# Reading a nanobody interface on a Rieske protein, residue by residue

The target was a Rieske (2Fe-2S) domain-containing protein.

Target sequence: MTSQHQPDDMTKQVQVAPAGELPPGQRKLVFVDGRSIVLFNIDGALHAIDNSCPHNGASLANGRLEGSILQCPAHGLRFDLAKSCEPGSASLCLRRFQLREEEGSLMLLVESSTAP

Starting nanobody, numbered sequentially rather than by an antibody scheme: EVQLVESGGGLVQPGRSLTLSCAASGFTVSSYITGWYRQAPGKQRELVALISSGSTDYADSVKGRFTISRDNAKNSIYLQMNSLRPEDTALYYCAKSNIPIVVDLNDNNYYWGQGTQVTVSS

A model of the two together, with the target as the first chain:
Amino acid sequence: MTSQHQPDDMTKQVQVAPAGELPPGQRKLVFVDGRSIVLFNIDGALHAIDNSCPHNGASLANGRLEGSILQCPAHGLRFDLAKSCEPGSASLCLRRFQLREEEGSLMLLVESSTAP
Amino acid sequence: EVQLVESGGGLVQPGRSLTLSCAASGFTVSSYITGWYRQAPGKQRELVALISSGSTDYADSVKGRFTISRDNAKNSIYLQMNSLRPEDTALYYCAKSNIPIVVDLNDNNYYWGQGTQVTVSS
Repeated sequence: MTSQHQPDDMTKQVQVAPAGELPPGQRKLVFVDGRSIVLFNIDGALHAIDNSCPHNGASLANGRLEGSILQCPAHGLRFDLAKSCEPGSASLCLRRFQLREEEGSLMLLVESSTAP
Repeated sequence: EVQLVESGGGLVQPGRSLTLSCAASGFTVSSYITGWYRQAPGKQRELVALISSGSTDYADSVKGRFTISRDNAKNSIYLQMNSLRPEDTALYYCAKSNIPIVVDLNDNNYYWGQGTQVTVSS
């Protein structure tokens, strides 16, 4: 779904793989607009998250994954990728991005006009 | 035709510094994700640092001690390694992604150099 924005504020779609080329157990790291985003496939479910751990900025790309639980390599904080992050919960929230499959391609949706 | 040639490795004492260099040809370093991996004896190759347009990524074990940079005019990538520890002993490889903005973390479908040995020992 394309979000409606002011003329200068758009959601950007970036091809990150051909469809099917992020099979279970594989990870990809995507660099776009000065940020890194790590992609996971967990039992057929695709996830895209900010690679920067919300606790201390550590890279999550090499974090241990046990089922849907991602463990940050720096301090061992655990994030359940299968669960939505609740505002005000005791747990730190991962920033998430959408992935869509369009015309044989896996597309990552990124806001192109976020700060500075 | 893609080539990556590492240099700058050596034997150093703990706490010292080294700068690794990677001369690239066959592609423009600013157009791809590039970086450094290392492989210690008996271990799997692991990510050290990646650089892309305006963004870097570091393994937790080297963050704050290692700095990746590039010189687009020389088409080269560098790794400044400070406060070296014996655990940093490894064969260091320069790497180039297959796709300009994406690196497969579980896939060895990268372009690699021959490696340069770094040995940290007293």

Every structure and outcome described here came from computational prediction, and none was measured in a lab.

## CDR3 along the target's strands

The first candidate changed the binder's Asn106 to Leu, in CDR3, and computed binding fell sharply from the starting baseline. Asn106 had rested against target Gln26 and hydrogen-bonded to the backbone of target Arg27. Leucine is similar in size, but its side chain cannot make that bond, which may explain the loss. The variant could not be placed reliably on the target, so its own contacts were unknown.

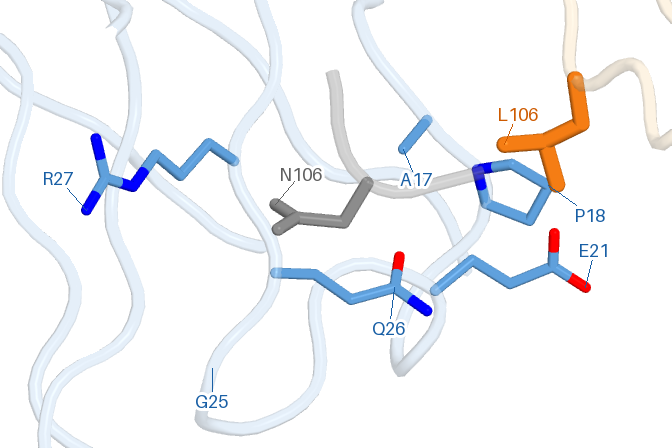
Asn106 to Leu overlaid on the baseline pose, with the old side chain gray, the new one orange, and target residues including Gln26 and Arg27 blue. Each close-up shows one of several predicted models, with close polar atoms joined by dashes; some don't hold up in repeat predictions, and the text doesn't count them.

Changing Val102 to Leu was also expected to hurt badly. The valine had nestled among target Val16, Lys28 and Val30, all strand residues. No dependable binding position emerged with leucine, whose longer side chain may have been too much for that space.

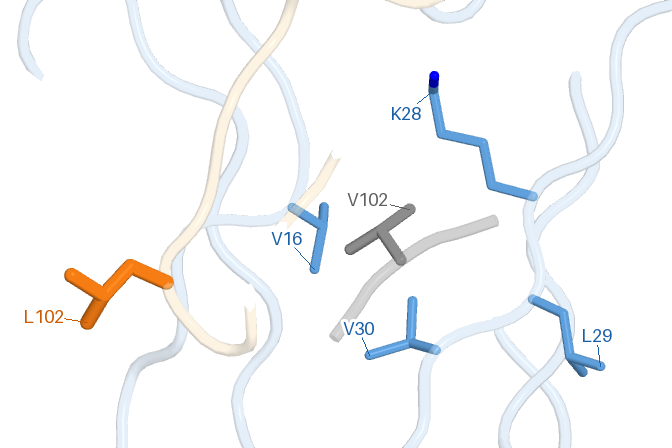
Val102 to Leu overlaid on the baseline pose, beside target Val16, Lys28 and Val30.

Next came Ile101 to Thr, which lowered computed binding. Ile101 had touched target Val14 while its backbone hydrogen-bonded to that of target Phe31. Threonine keeps the branched shape but is smaller and more polar, so it may have offered less hydrophobic contact, although its placement was uncertain.

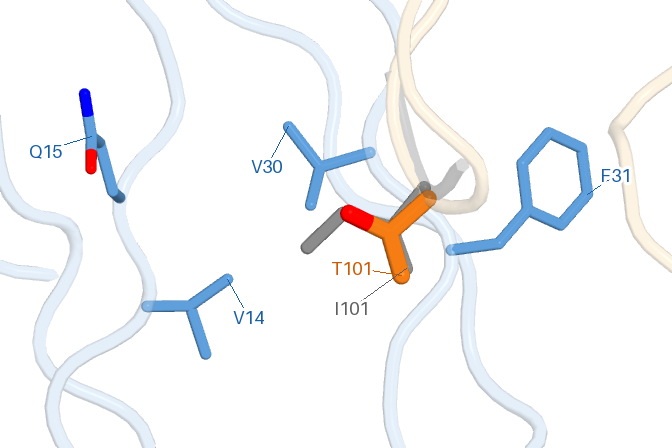
Ile101 to Thr, with target Val14, Val30 and Phe31.

Pairing Val103 to Ile with Asp104 to Ser sent computed binding far down. Val103 had made a main-chain hydrogen bond with target Leu29, and Asp104 a salt bridge with target Lys28. The double mutant had no well-defined pose. Losing the negative charge opposite the lysine was a plausible cause, but its effect could not be separated from that of the added bulk at 103.

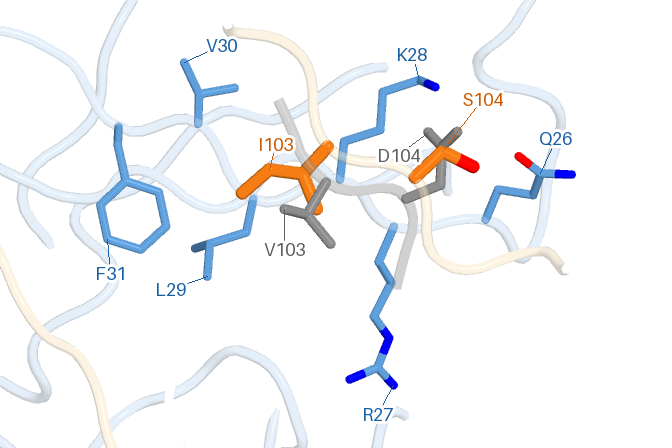
Val103 to Ile and Asp104 to Ser overlaid on the baseline pose, near target Lys28 and Leu29.

## Around target Phe31 and the strand leading to it

In CDR2, mutating Ser52 to Val was expected to hurt. The small serine had sat against target Phe31, and with valine the prediction no longer settled on a clear arrangement. A hydrophobic group can suit an aromatic neighbour, but here the extra branch may have crowded it.

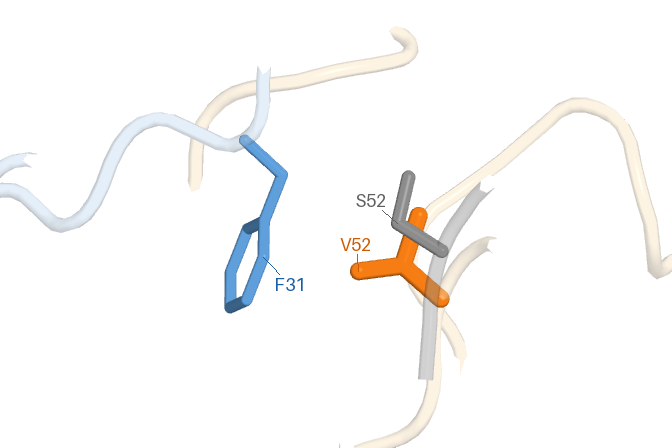
Ser52 to Val, beside target Phe31.

Another CDR2 candidate, Leu50 to Ile, brought computed binding down too. Leu50 had also leaned on target Phe31, whereas the isoleucine's contacts could not be assigned. Since these amino acids are isomers, the result suggested that side-chain shape mattered here.

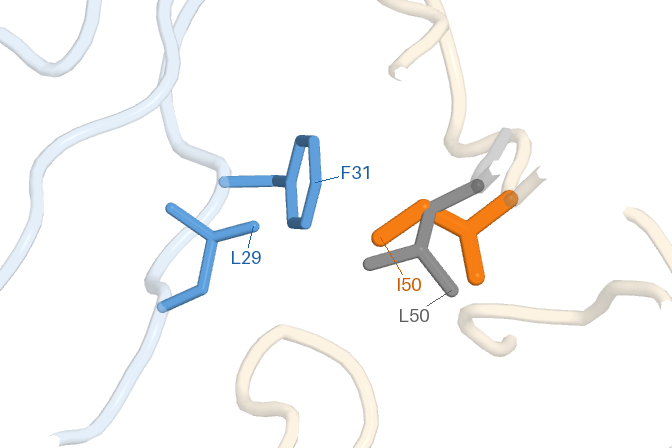
Leu50 to Ile, with target Leu29 and Phe31.

Back in CDR3, Asn106 to Arg caused a large drop in computed binding. The asparagine's contact with target Gln26 and its bond to the target Arg27 backbone gave way to an unresolved interface. Arginine can donate hydrogen bonds, but it is long and positively charged. Together with the leucine result, this pointed to a preference for a short polar group with the reach to meet that backbone.

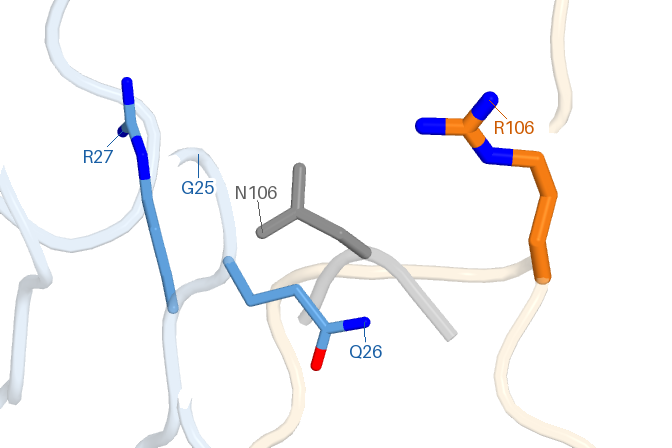
Asn106 to Arg overlaid on the baseline pose, near target Gly25, Gln26 and Arg27.

The CDR1 mutation Ile33 to Leu was predicted to hurt severely. Ile33 had been another of the side chains gathered around target Phe31, and the leucine variant yielded no trustworthy complex. Isoleucine branches at the beta carbon, right beside the backbone, and moving that branch outward may have spoiled the fit against the ring.

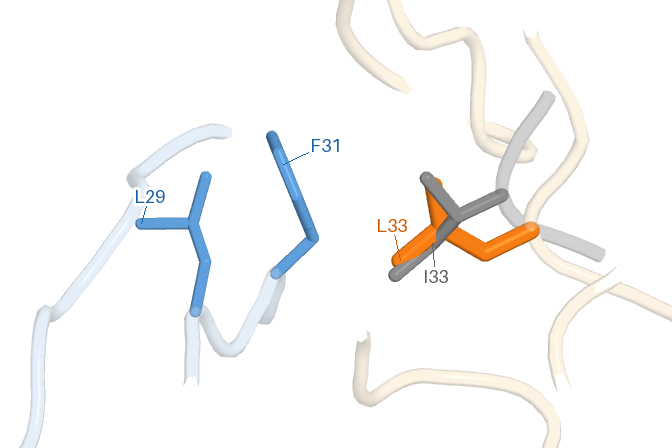
Ile33 to Leu, with target Leu29 and Phe31.

With Val103 to Glu, computed binding dropped steeply. Val103 had paired through its backbone with target Leu29, a bond that glutamate could make in principle, yet the variant's position was unclear. Valine favors the extended shape that strand pairing needs. Glutamate may have weakened that preference while putting a charge near the target's leucine.

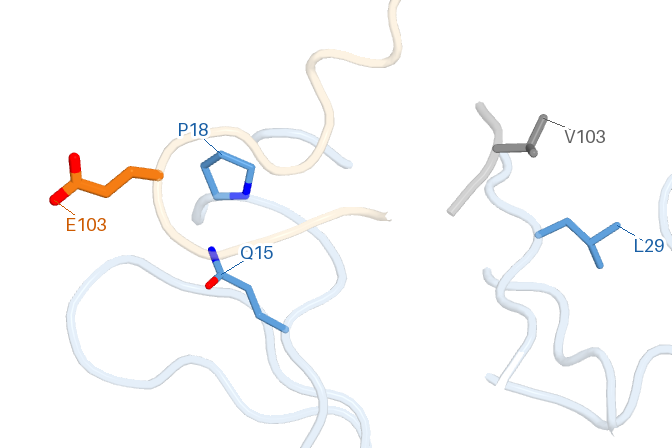
Val103 to Glu overlaid on the baseline pose, with target Gln15, Pro18 and Leu29.

## The start of CDR3 and its neighbouring loops

Swapping Ile101 to Leu reduced computed binding. The isoleucine's contact with target Val14 and its backbone bond to target Phe31 could not be confirmed for leucine, because the predicted placement was too doubtful. Hydrophobicity alone was apparently not enough to replace isoleucine here.

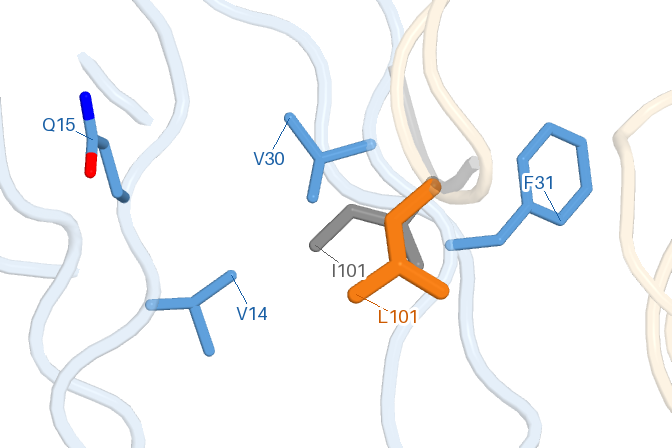
Ile101 to Leu, with target Val14, Val30 and Phe31.

One candidate combined Ser53 to Tyr in CDR2 with Ile101 to Phe, and computed binding went down a long way. Ser53 had only grazed target Gly34, while Ile101 had engaged target Val14 and Phe31. The variant had no convincing bound arrangement. Either new aromatic ring could have crowded the interface, so neither could be singled out.

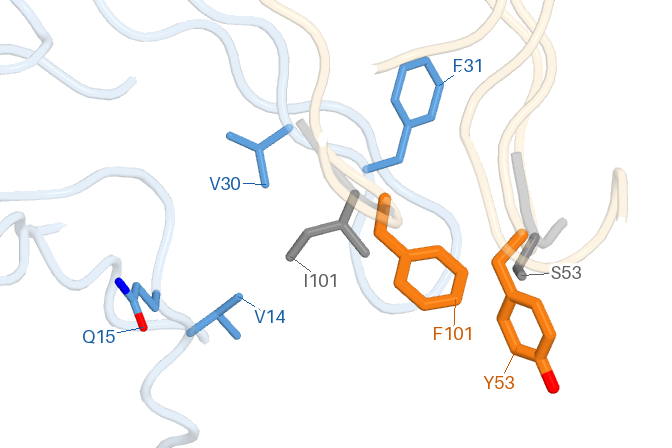
Ile101 to Phe and Ser53 to Tyr overlaid on the baseline pose, with target Val14, Val30 and Phe31.

Changing Ile99 to Ser in CDR3 raised computed binding, and this candidate became the baseline. Neither side chain made lasting contact with the target, and nearby Ile101 actually lost its contact with target Val14. The contacts therefore did not explain the gain, though an effect on the loop's shape was possible.

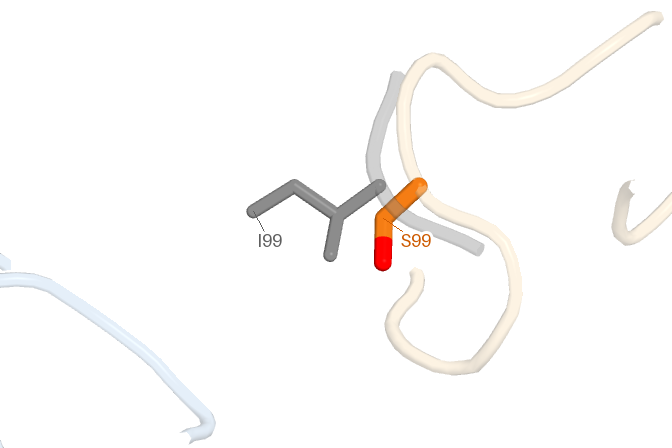
Ile99 to Ser, with no target residue close enough to be drawn.

On top of Ser99, the next candidate added Ile33 to Val and Val102 to Thr. The pair was expected to help, and both mutations were carried into the baseline. Val33 still lay against target Phe31, retaining the beta branch that leucine had lacked. Thr102 kept valine's contacts with target Val16, Lys28 and Val30 and added a hydrogen bond to the Val16 backbone.

Threonine has nearly the shape of valine, with a hydroxyl in place of a methyl, so it can fill a similar space while satisfying a backbone polar group. That was an appealing explanation for the gain, but neither mutation was tested alone.

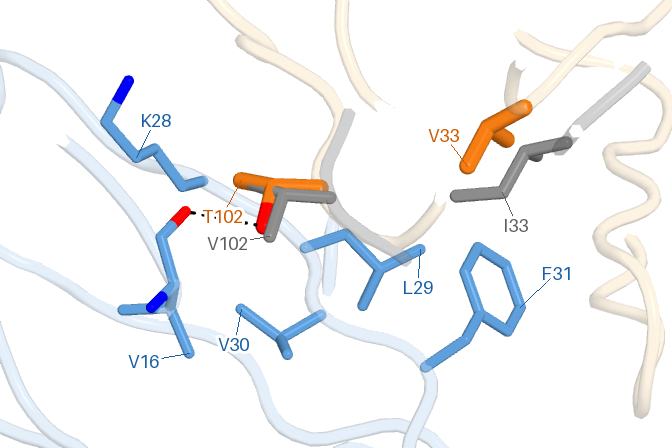
Val102 to Thr and Ile33 to Val, with target Val16, Lys28, Val30 and Phe31.

Taking Thr102 to Ser lowered computed binding, so threonine stayed. Serine preserved the hydrogen bond to the target Val16 backbone and still touched target Lys28 and Val30, but it no longer packed against Val16. Because serine is threonine minus a methyl, the comparison suggested that this small hydrophobic group contributed something the hydrogen bond could not replace.

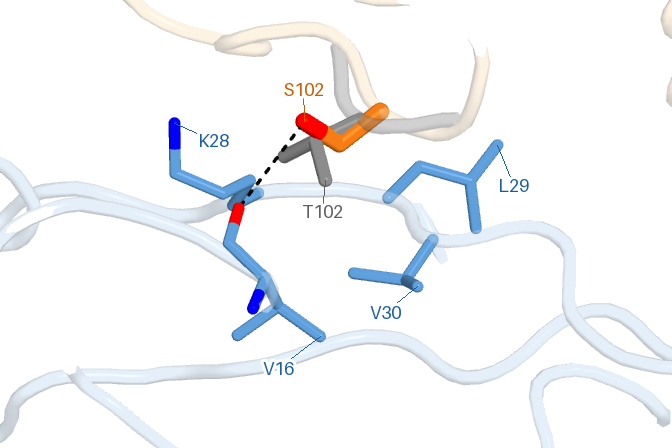
Thr102 to Ser, with target Val16, Lys28 and Val30.

Ile101 to Phe together with Asn106 to His was expected to hurt greatly. In the baseline, Ile101 had paired with the backbone of target Phe31, and Asn106 had met target Gln26 and Arg27. The variant's interface was too uncertain to read. Other replacements at both positions had already lowered computed binding, so either ring could have been responsible.

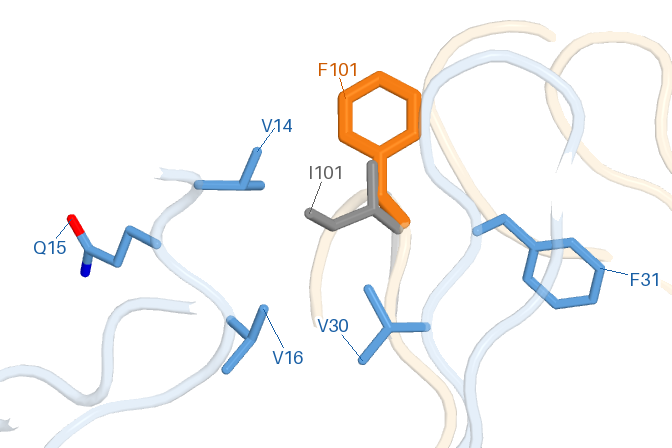
Ile101 to Phe, with target Val14, Val16, Val30 and Phe31.

## Across CDR3 and CDR2

Further along CDR3, Asp107 to Gly moved computed binding up and joined Val33, Ser99 and Thr102 in the baseline. Position 107 had no persistent target contact before or after, leaving the gain without a direct explanation. Glycine can adopt backbone angles that other residues find difficult, which might have eased the turn after Asn106. Removing a negative charge might also have mattered.

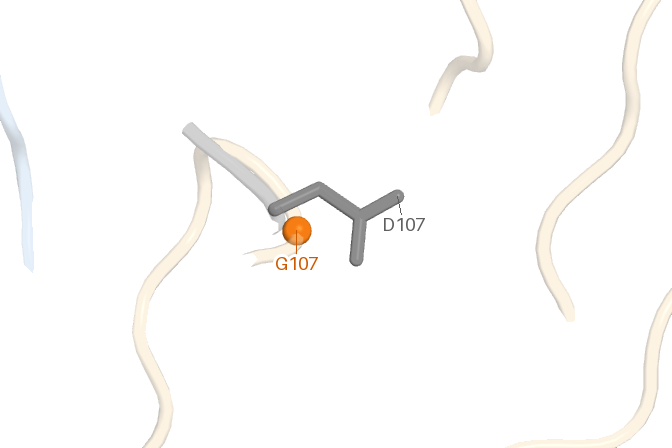
Asp107 to Gly, with no target residue near enough to appear.

In CDR2, Ser55 to Tyr produced a steep fall in computed binding. Both the serine and the tyrosine touched target Phe31, so no lost contact accounted for the drop. The much larger side chain may have been hard to accommodate where binder residues 33, 50 and 52 already met the same ring.

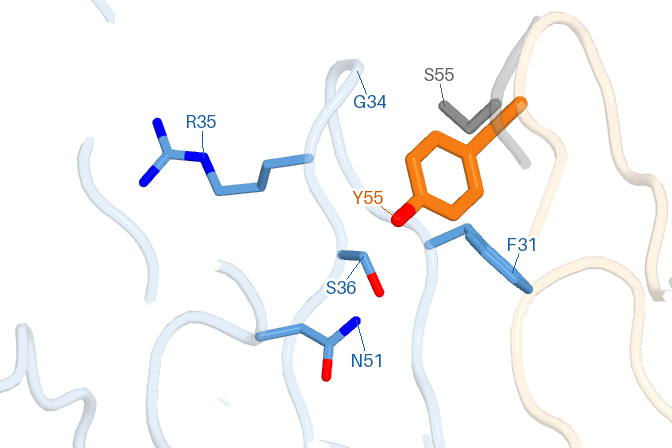
Ser55 to Tyr, with target Phe31, Gly34, Arg35 and Asn51.

Combining Thr102 to His with Asp104 to Lys drove computed binding far below the baseline. Thr102 had fitted among target Val16, Lys28 and Val30, and Asp104 had formed the salt bridge to that same lysine. No reliable complex was predicted for the variant. Histidine may have been too bulky, and the new lysine would be expected to repel target Lys28, but their separate effects remained unknown.

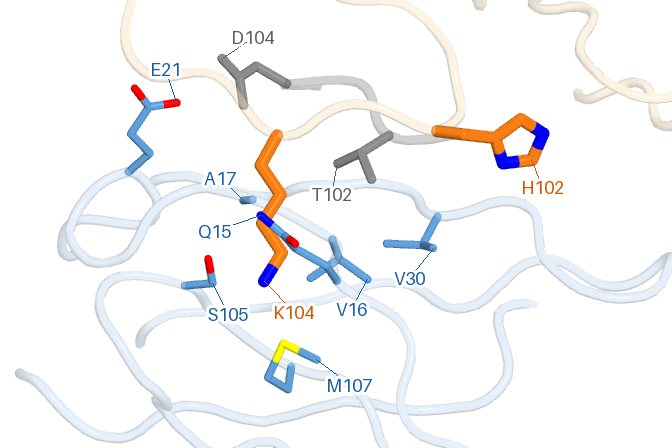
Thr102 to His and Asp104 to Lys overlaid on the baseline pose, with target Val16, Glu21 and Val30.

With Asp57 to Asn in CDR2 and Ile101 to Arg in CDR3, computed binding held about level, and the baseline was kept. Asn57 reproduced the aspartate's packing against target Leu29 and Phe31 and its hydrogen bonds to target Asn51 and Ser59, suggesting that those contacts did not require a charge.

Ile101 by now rested on target Val30. Arg101 kept that contact and the backbone bond to target Phe31, while also reaching target Val14 and hydrogen-bonding to the backbone of target Gln15. Arginine's flexible stem can pack while its tip finds a polar partner. The added contacts brought no net predicted gain, although the mutations could have offset each other.

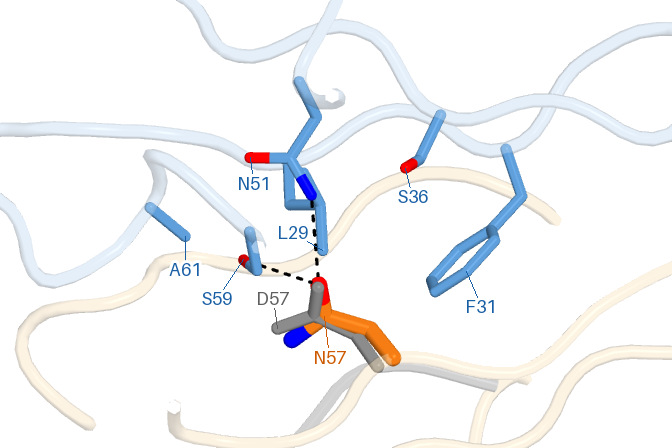
Asp57 to Asn, with target Leu29, Phe31, Asn51 and Ser59.

## The whole interface

The best design carried Ile33 to Val, Ile99 to Ser, Val102 to Thr and Asp107 to Gly. Its computed binding was far above that of the starting nanobody, and its interface was predicted with moderate confidence.

Final sequence: EVQLVESGGGLVQPGRSLTLSCAASGFTVSSYVTGWYRQAPGKQRELVALISSGSTDYADSVKGRFTISRDNAKNSIYLQMNSLRPEDTALYYCAKSNSPITVDLNGNNYYWGQGTQVTVSS

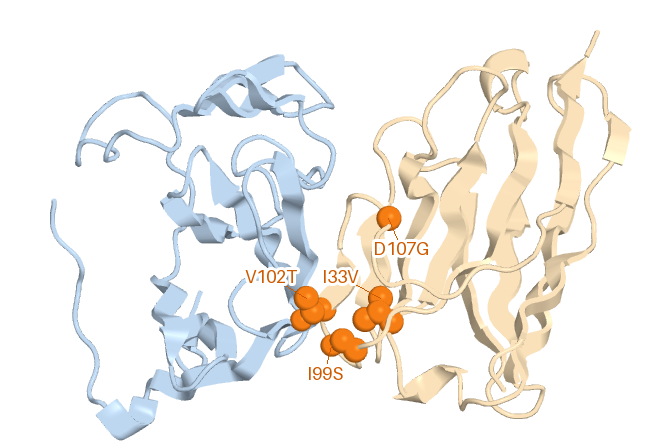
The final complex, with the target pale blue, the binder pale orange, and side chains that differ from the start shown as orange spheres.

The predictions favored a CDR3 lying along the target's strand, with the backbones of binder residues 101, 103 and 105 bonded to target Phe31, Leu29 and Arg27, respectively. Position 102 was best served by threonine, which offered both compact packing and a hydroxyl for the target Val16 backbone. Serine gave up some of that packing, and leucine appeared too large. Valine was preferred to glutamate at 103. At 101, isoleucine beat threonine and leucine, while arginine was tolerated alongside Asn57.

Further along the loop, the favored design kept a negative Asp104 opposite target Lys28, though that position was only changed in combinations. It also kept the short amide of Asn106, where leucine and arginine were both costly. Leu105, never varied, supplied hydrophobic packing against target Arg27, Lys28, Leu29 and Ala61, and Asn108 hydrogen-bonded to target Gln26. Small residues were favored at 99 and 107, for reasons the contacts did not reveal.

Around target Phe31, the predictions preferred a beta-branched valine or isoleucine at binder position 33, leucine at 50, and small serines at 52 and 55. Aspartate or asparagine at 57 could supply hydrogen bonds to target Asn51 and Ser59, while framework Asp60 rested against target Pro73 and Ala74. The changes to avoid, on this computed evidence, were those that added bulk or shifted a branch around target Phe31, overfilled binder position 102, or removed the short polar partners of target Arg27 and Lys28.